# Side-chain swaps in a nanobody against a Penicillium RNase III domain protein

The target, an RNase III domain-containing protein from Penicillium (possibly one domain of it): MSTYLSAESIRAIESILNYEFHDKSLLDKAFEAPGATEARGGHQRQALIGDAALKLVLTELGYEGNASTGEITISRDSRVSNENLKRLGESLGLNAYFRLNPSSQGVVPRSMMATTMEAIIGAVYLDSGKDMATTRALVNRLGI

The starting nanobody: EVQLVESGGGLVQAGGSLRLSCVASGIIISDNLMAWYRQPPGNERDWVATILGDLTLYADSVKGRFTVSRDNAKNTLYLQMNSLEPEDTATYYCWDTRNIIWGQGTLVTVSS

Predicted starting complex, target first:
Amino acid sequence: MSTYLSAESIRAIESILNYEFHDKSLLDKAFEAPGATEARGGHQRQALIGDAALKLVLTELGYEGNASTGEITISRDSRVSNENLKRLGESLGLNAYFRLNPSSQGVVPRSMMATTMEAIIGAVYLDSGKDMATTRALVNRLGI
Amino acid sequence: EVQLVESGGGLVQAGGSLRLSCVASGIIISDNLMAWYRQPPGNERDWVATILGDLTLYADSVKGRFTVSRDNAKNTLYLQMNSLEPEDTATYYCWDTRNIIWGQGTLVTVSS
């Protein structure tokens, strides 16, 4: 299966994530901005899945820790915020792998990193066979 | 209650070296993704280096010159900076990415 990311880049990202993809195209898509190719939406559909999975992981952690519903909501919202996800993705060097819309003239969309982080989570969830234990391990690995 | 305290900054000539320290309390740094950022005068904070388990990552501008490490017994994160350049002048911050905590920063000035 062909990918835009080089084999070297895929290996580097997999080392960061501590996860080896069965379908490398899922990882490749996670770094694709809307409009970067003629394909519809880039990473957006995977990010939608990842957003849901991330929120479930964080809600479970709060539940298991006997946090109140208010405490769970506040902590979860802070940890899934675009600001937090952007900072984390930057600290992991992931901006080096973006595939941007050519019309952006190299300008990175404001939400690009946060959406990419969610799309990576979605990609691992899908590639692992929808395994929440694997997804939780990834969320922990990424520092979310 | 959680506190990160950076130290080791100062004035150094280009080509010189400094070692920055970040002492953490209220968290255990070995369990966390930890990072160094820097804020050049008049600019936004930029990512410098990250330590995550055995993995170390560096911004291209510092790769080969800077080394991030930690001493788990002292709950301390380090940044060894070699071959310093005037462009490295900045306030350096350590950051606990899971808890969104910044330290107070330590100023590094590299003169030509």
């Amino acid at each position: 299966m062909s990918t835009y990311l080089s084999a070297e880049s895929i290996r580097a990202i997999e080392s960061i994530l501590n996860y080896e993809f069965h379908d490398k195209s899922l990882l490749d898509k996670a770094f694709e901005a809307p409009g970067a190719t003629e394909a519809r939406g880039g990473h957006q559909r995977q990010a939608l899945i990842g957003d849901a999975a991330l929120k479930l992981v964080l809600t479970e952690l709060g539940y298991e820790g006997n946090a109140s519903t208010g405490e769970i909501t506040i902590s979860r919202d802070s940890r899934v915020s675009n600001e937090n996800l952007k900072r984390l993705g930057e600290s992991l060097g992931l901006n080096a792998y973006f595939r941007l819309n050519p019309s952006s003239q190299g300008v990175v969309p404001r939400s690009m990193m946060a959406t990419t982080m969610e799309a990576i989570i979605g990609a691992v969830y899908l590639d692992s066979g929808k395994d929440m234990a694997t997804t939780r391990a990834l969320v922990n690995r990424l520092g979310i | 209650e959680v506190q990160l305290v950076e130290s080791g900054g100062g004035l150094v000539q280009a080509g010189g070296s400094l070692r920055l320290s970040c002492v953490a309390s209220g968290i255990i740094i070995s369990d966390n993704l930890m990072a160094w950022y820097r804020q050049p005068p008049g600019n936004e904070r930029d990512w410098v280096a990250t330590i995550l388990g055995d993995l170390t990552l560096y911004a291209d501008s510092v790769k080969g010159r800077f080394t991030v490490s930690r001493d788990n017994a002292k709950n301390t994160l380090y940044l060894q900076m070699n071959s310093l350049e005037p462009e490295d002048t900045a306030t350096y911050y350590c950051w606990d990415t899971r808890n969104i905590i910044w330290g107070q920063g330590t100023l590094v000035t590299v003169s030509s």

The site is mostly helical, taking in the target's Ile16, the stretch from Asn84 to Gly93, and Arg141 to Gly143 near the C-terminus. The nanobody meets it with all three CDR loops and several framework residues. Numbering runs sequentially along each chain, not by an antibody scheme.

Nothing here is measured: structures and binding outcomes alike are computational predictions. Each variant is built on the running best and compared with it.

## The loops facing the target's C-terminal end

If you put histidine in place of the binder's Leu52, what predicted change in binding would you anticipate?

Result: A large decline. Leu52, in CDR2, packs against the target's Arg141, whereas the histidine variant has no reliable docked arrangement. A polar ring may be a poor substitute for leucine against the hydrocarbon part of arginine.

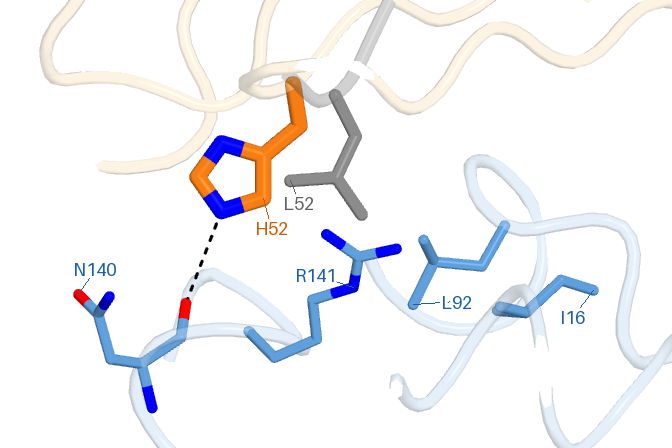
Histidine in place of Leu52 near the target's Ile16, Leu92 and Arg141, with the old side chain gray, the new one orange and target residues blue. Here and below, any dashes link polar atoms that lie close in one sampled model; the text follows the consensus of the predictions, so the two can differ.

Is asparagine in place of the binder's Thr97 predicted to improve on the running best?

Result: Yes, greatly, and the swap is carried forward. Thr97, in CDR3, rests against the target's Leu88; asparagine instead hydrogen-bonds to the backbone of Leu142 and Gly143. Its longer reach and amide group seem to suit this backbone, outweighing the loss of the binder's Arg98 hydrogen bonds to the target's Asn140.

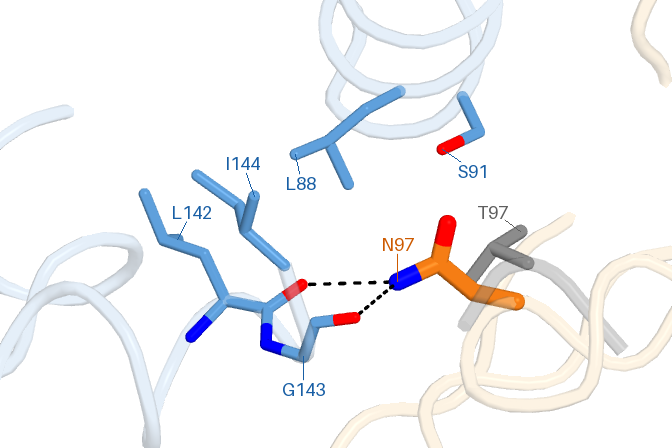
Asparagine in place of Thr97, with the target's Leu88, Leu142 and Gly143.

## CDR1 and CDR2 around the target's Ser91 and Leu92

Does serine in place of the binder's Leu33 weaken predicted binding?

Result: Yes, it does. Leu33, in CDR1, packs against the target's Leu92, while small, polar serine keeps no lasting contact, probably leaving that hydrophobic surface less covered. The binder's Asn97 also loses its bond to the target's Leu142. New contacts elsewhere, including the binder's Leu52 against the target's Ile16, do not compensate.

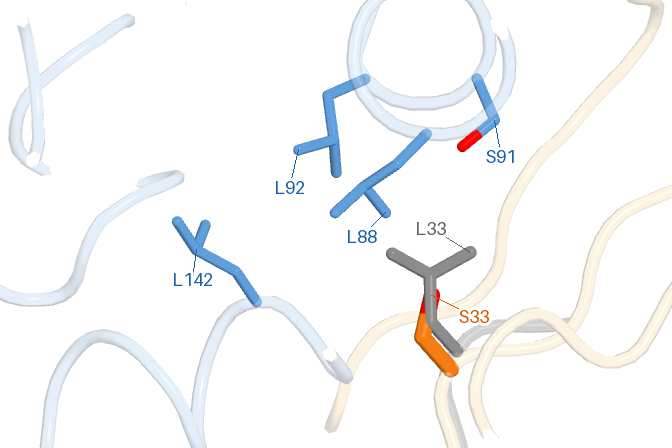
Serine in place of Leu33, with the target's Leu88, Ser91, Leu92 and Leu142.

What would you expect the prediction to be for glycine in place of the binder's Asp54?

Result: A large decline. Neither residue at this CDR2 position holds a contact with the target, so the contacts do not explain it. Glycine's flexibility might unsettle the loop that presents the binder's Leu52 and Leu55, but that is conjecture.

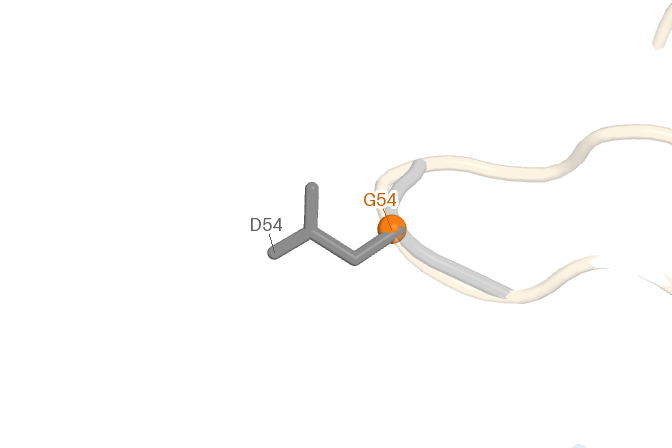
Glycine in place of Asp54, with no target residue near enough to be drawn.

Would tyrosine in place of the binder's Leu33 be a computed improvement?

Result: No, a long step backward. Leucine's contact with the target's Leu92 gives way to a complex that cannot be modelled with confidence. The broad, rigid ring may be too much for this space.

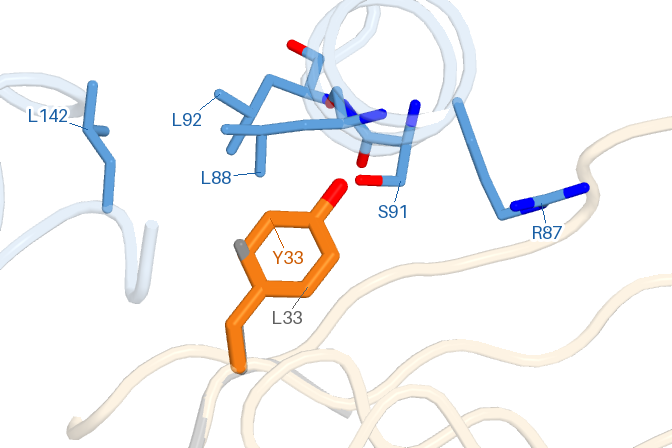
Tyrosine in place of Leu33, overlaid on the earlier design's pose, with the target's Leu88, Ser91, Leu92 and Leu142.

Is binding expected to weaken with serine in place of the binder's Ala35?

Result: No, it looks about the same, and alanine stays. Both small side chains at this CDR1 position only graze the target's Ser91. The binder's Arg98 regains its hydrogen bonds to the target's Asn140 without evident benefit, a reminder that added bonds need not make a better design.

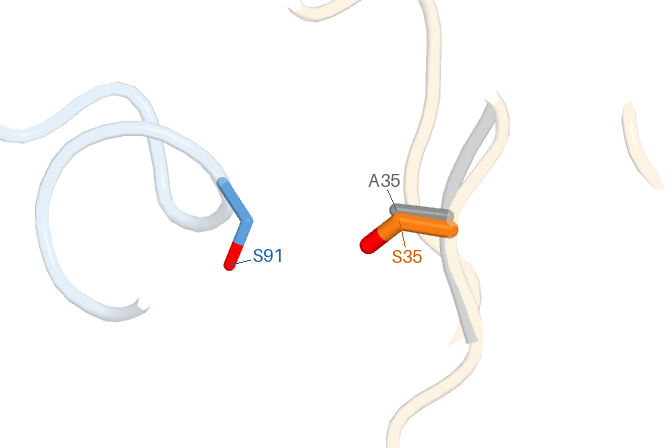
Serine in place of Ala35, with the target's Ser91.

Suppose you try glutamine in place of the binder's Thr50. What happens to predicted binding?

Result: It falls sharply. Thr50, in CDR2, hydrogen-bonds to the backbone of the target's Ser91; with glutamine, the binder's placement becomes uncertain. Glutamine can also donate hydrogen bonds, so its extra length is a likelier problem than its polarity.

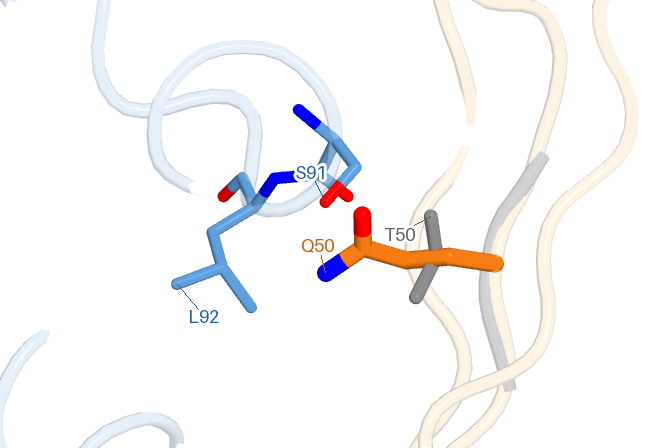
Glutamine in place of Thr50, overlaid on the earlier design's pose, with the target's Ser91 and Leu92.

Is the variant with glutamate in place of the binder's Leu57 predicted to beat the running best?

Result: No, it falls far behind, with no dependable binding arrangement. Leu57, in CDR2, lies against the target's Ile16 and Leu92. These nonpolar side chains suit leucine and offer a carboxylate nothing in return for shedding its water, a plausible cause of the decline.

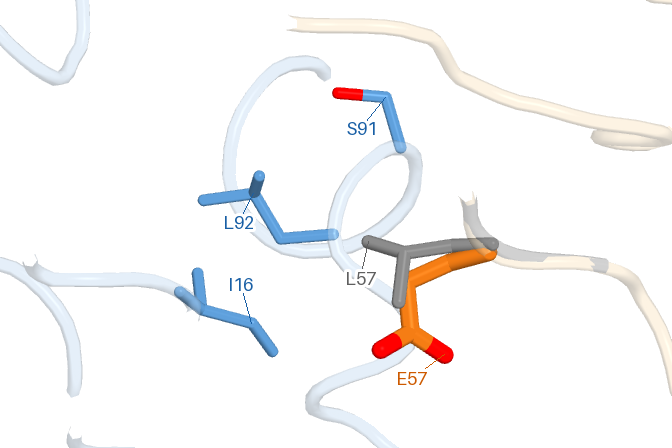
Glutamate in place of Leu57, overlaid on the earlier design's pose, with the target's Ile16, Ser91 and Leu92.

## CDR3 beside the target's Asn84

Does lysine in place of the binder's Ile100 weaken modelled binding?

Result: No, it strengthens it greatly, and this variant, which retains Asn97, becomes the running best. Ile100 only brushes the target's Ser78 and Asn84. Lysine hydrogen-bonds to Asn84 and the backbone of Gly143, so its long chain and terminal amine appear to bridge polar groups that isoleucine cannot use. The binder's Tyr37 also gains a hydrogen bond to the target's Ser91.

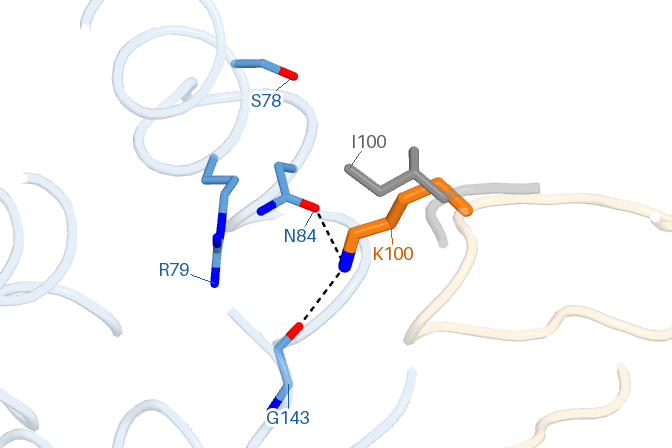
Lysine in place of Ile100, with the target's Ser78, Arg79, Asn84 and Gly143.

## The surface from the target's Leu88 to Leu142

What predicted outcome would you anticipate from phenylalanine in place of the binder's Leu33?

Result: A large decline. The ring touches more of the target, adding Leu88, Ser91 and Leu142 to leucine's contact with Leu92. Yet hydrogen bonds vanish between the binder's Tyr37, Asn97 and Lys100 and the target's Ser91, Leu142 and Asn84, respectively. The bulk seems to buy local packing at the expense of the surrounding fit.

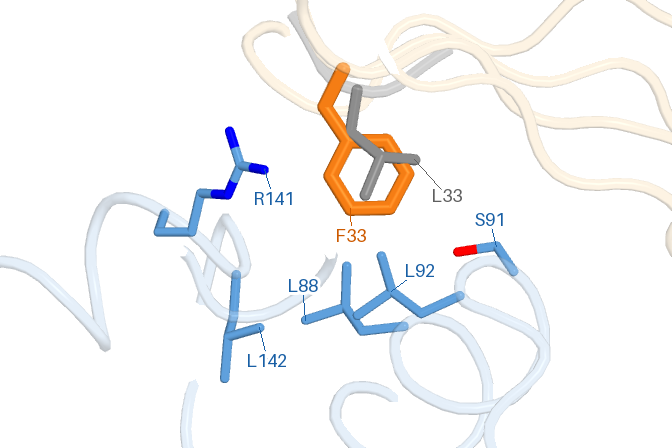
Phenylalanine in place of Leu33, with the target's Leu88, Ser91, Leu92 and Leu142.

Is leucine in place of the binder's Thr50 a predicted gain over the running best?

Result: No, a major setback, and no convincing complex emerges. Leucine lacks the hydroxyl that threonine can offer the target's Ser91 backbone. Like glutamine, it is also larger, so crowding could account for both outcomes.

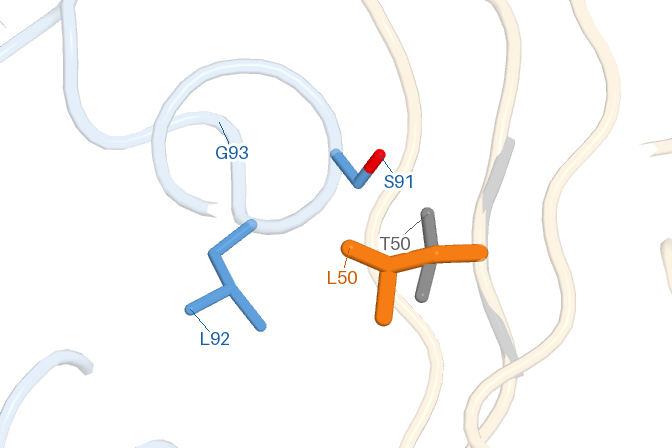
Leucine in place of Thr50, overlaid on the earlier design's pose, with the target's Ser91, Leu92 and Gly93.

With Lys100 now present, does tyrosine in place of the binder's Leu33 weaken predicted binding?

Result: Yes, severely. Where leucine sits against the target's Leu92, tyrosine again leaves the docking unresolved. Taken with phenylalanine, this suggests that ring size is a problem even without the hydroxyl.

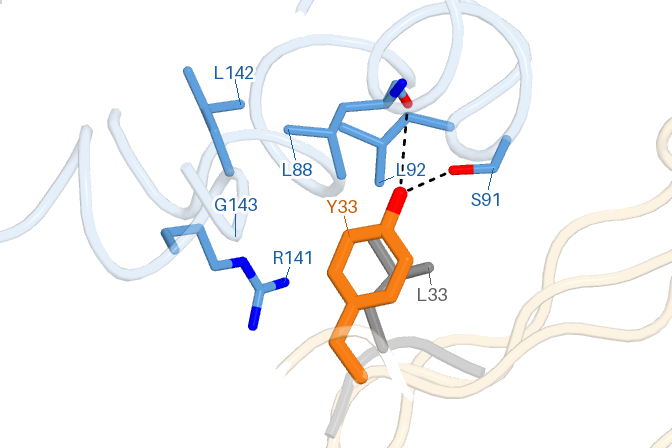
Tyrosine in place of Leu33, with the target's Leu88, Ser91, Leu92 and Leu142.

How would you expect tyrosine in place of the binder's Leu52 to fare in the prediction?

Result: Binding declines. Tyrosine packs against the target's Arg141 just as leucine does, so the contacts give no clear cause. Since histidine also does worse here, a flexible aliphatic side chain may fit better than a flat ring.

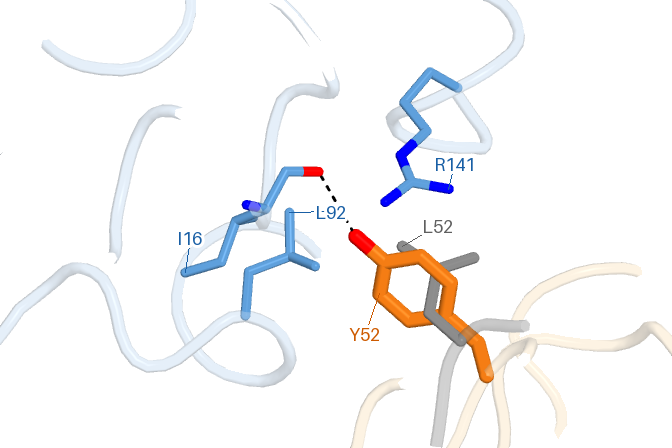
Tyrosine in place of Leu52, with the target's Ile16, Leu92 and Arg141.

Does isoleucine in place of the binder's Leu33 improve on the running best in computed binding?

Result: No, it is a step backward. Isoleucine packs against the target's Leu142 instead of Leu92. The binder's Leu52 picks up the target's Ile16, but its Tyr37 and Asn97 lose their bonds to the target's Ser91 and Leu142. Leucine and isoleucine are the same size, so the position of the branch probably matters.

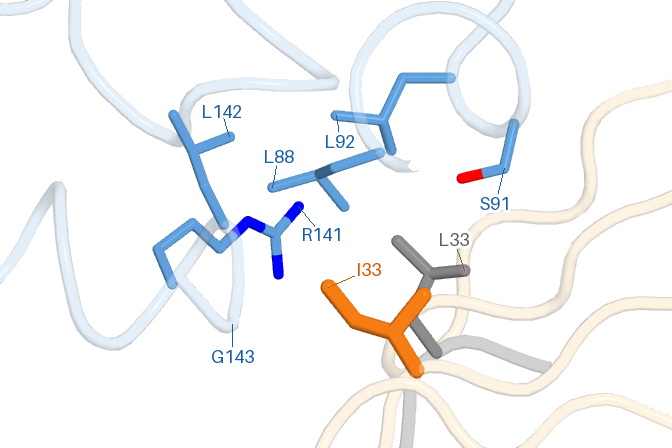
Isoleucine in place of Leu33, with the target's Leu88, Leu92 and Leu142.

In the Lys100 design, is serine in place of the binder's Leu33 predicted to weaken binding?

Result: Yes, and this time by a wide margin. Serine again gives up the target's Leu92 without finding another steady partner, and the binder's Tyr37 loses its bond to the target's Ser91. The added CDR3 bonds apparently cannot replace this hydrophobic contact.

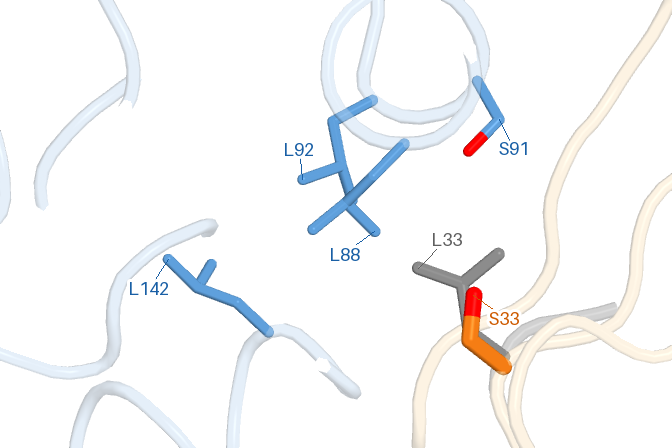
Serine in place of Leu33, with the target's Leu88, Ser91, Leu92 and Leu142.

If you try histidine in place of the binder's Thr50, what computed outcome would you expect?

Result: A large decline. Threonine's bond to the target's Ser91 backbone gives way to a binder with no trustworthy placement. Amide, aliphatic and ring side chains all fare badly here, and all are bigger than threonine, which points to limited room.

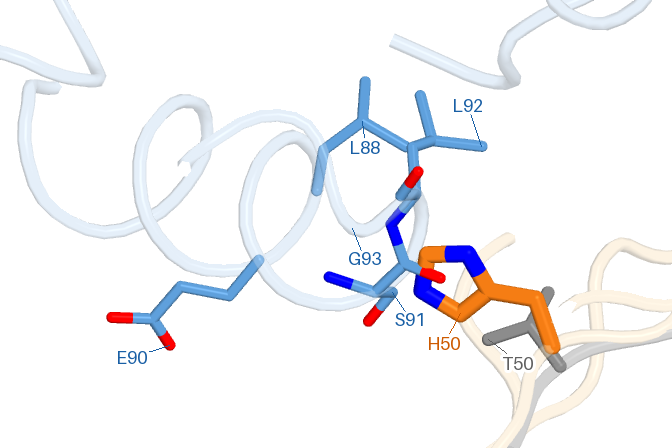
Histidine in place of Thr50, overlaid on the earlier design's pose, with the target's Glu90, Ser91 and Leu92.

Is valine in place of the binder's Leu33 predicted to be an improvement?

Result: No, it loses ground. Valine is hydrophobic but seemingly too short for the target's Leu92, and only skims Arg141, Leu142 and Gly143. As with isoleucine, the binder's Leu52 gains the target's Ile16 while its Tyr37 loses the bond to the target's Ser91.

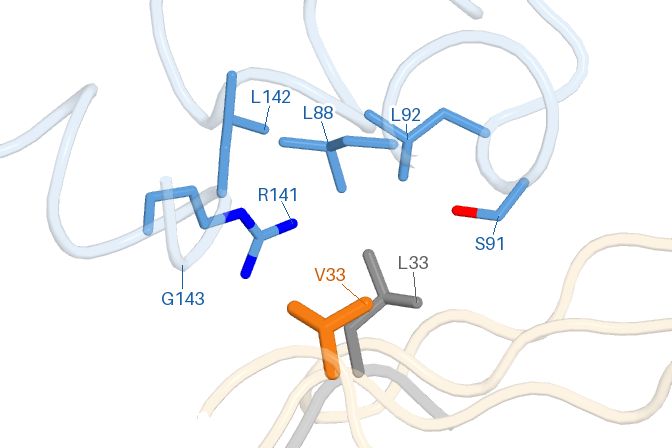
Valine in place of Leu33, with the target's Leu92, Arg141, Leu142 and Gly143.

## The complex as a whole

The best design overall has asparagine in place of Thr97 and lysine in place of Ile100. Its interface is modelled with confidence, and it is predicted to bind far better than the starting nanobody.

Its sequence: EVQLVESGGGLVQAGGSLRLSCVASGIIISDNLMAWYRQPPGNERDWVATILGDLTLYADSVKGRFTVSRDNAKNTLYLQMNSLEPEDTATYYCWDNRNKIWGQGTLVTVSS

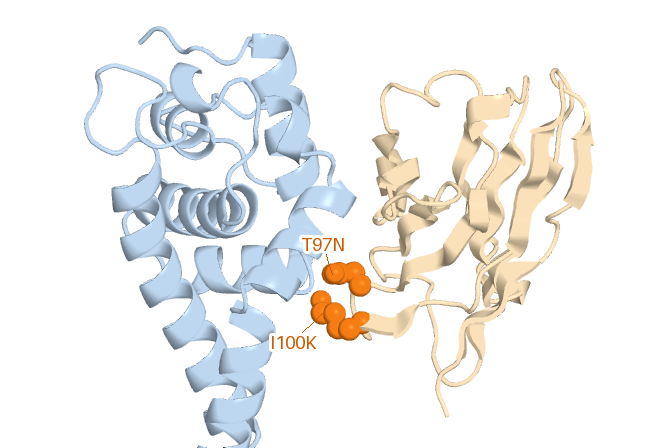
The whole final complex, with the target pale blue, the binder pale orange, and the changed side chains, Asn97 and Lys100, as orange spheres.

## What this target wants from a binder

The predictions favor a closely fitted hydrophobic patch bordered by hydrogen bonds. That means leucine at binder position 33 against the target's Leu92, at 57 against Ile16 and Leu92, and at 52 against Arg141, with a compact threonine at 50 for the Ser91 backbone. In CDR3 they favor polar side chains with reach: Asn97 for the target's Leu142 and Gly143 backbone, and Lys100 for Asn84 and Gly143.

The binder's Tyr37, Trp47, Trp95 and Trp102 meet the target between Arg87 and Gly93, and its Leu55 covers the target's Ile16, though none of these is tested by a swap.

In the binder, the predictions argue against rings at 33 and 52, shorter or differently branched residues at 33, larger ones at 50, a negative charge at 57, and glycine at 54, even though that position has no steady contact with the target.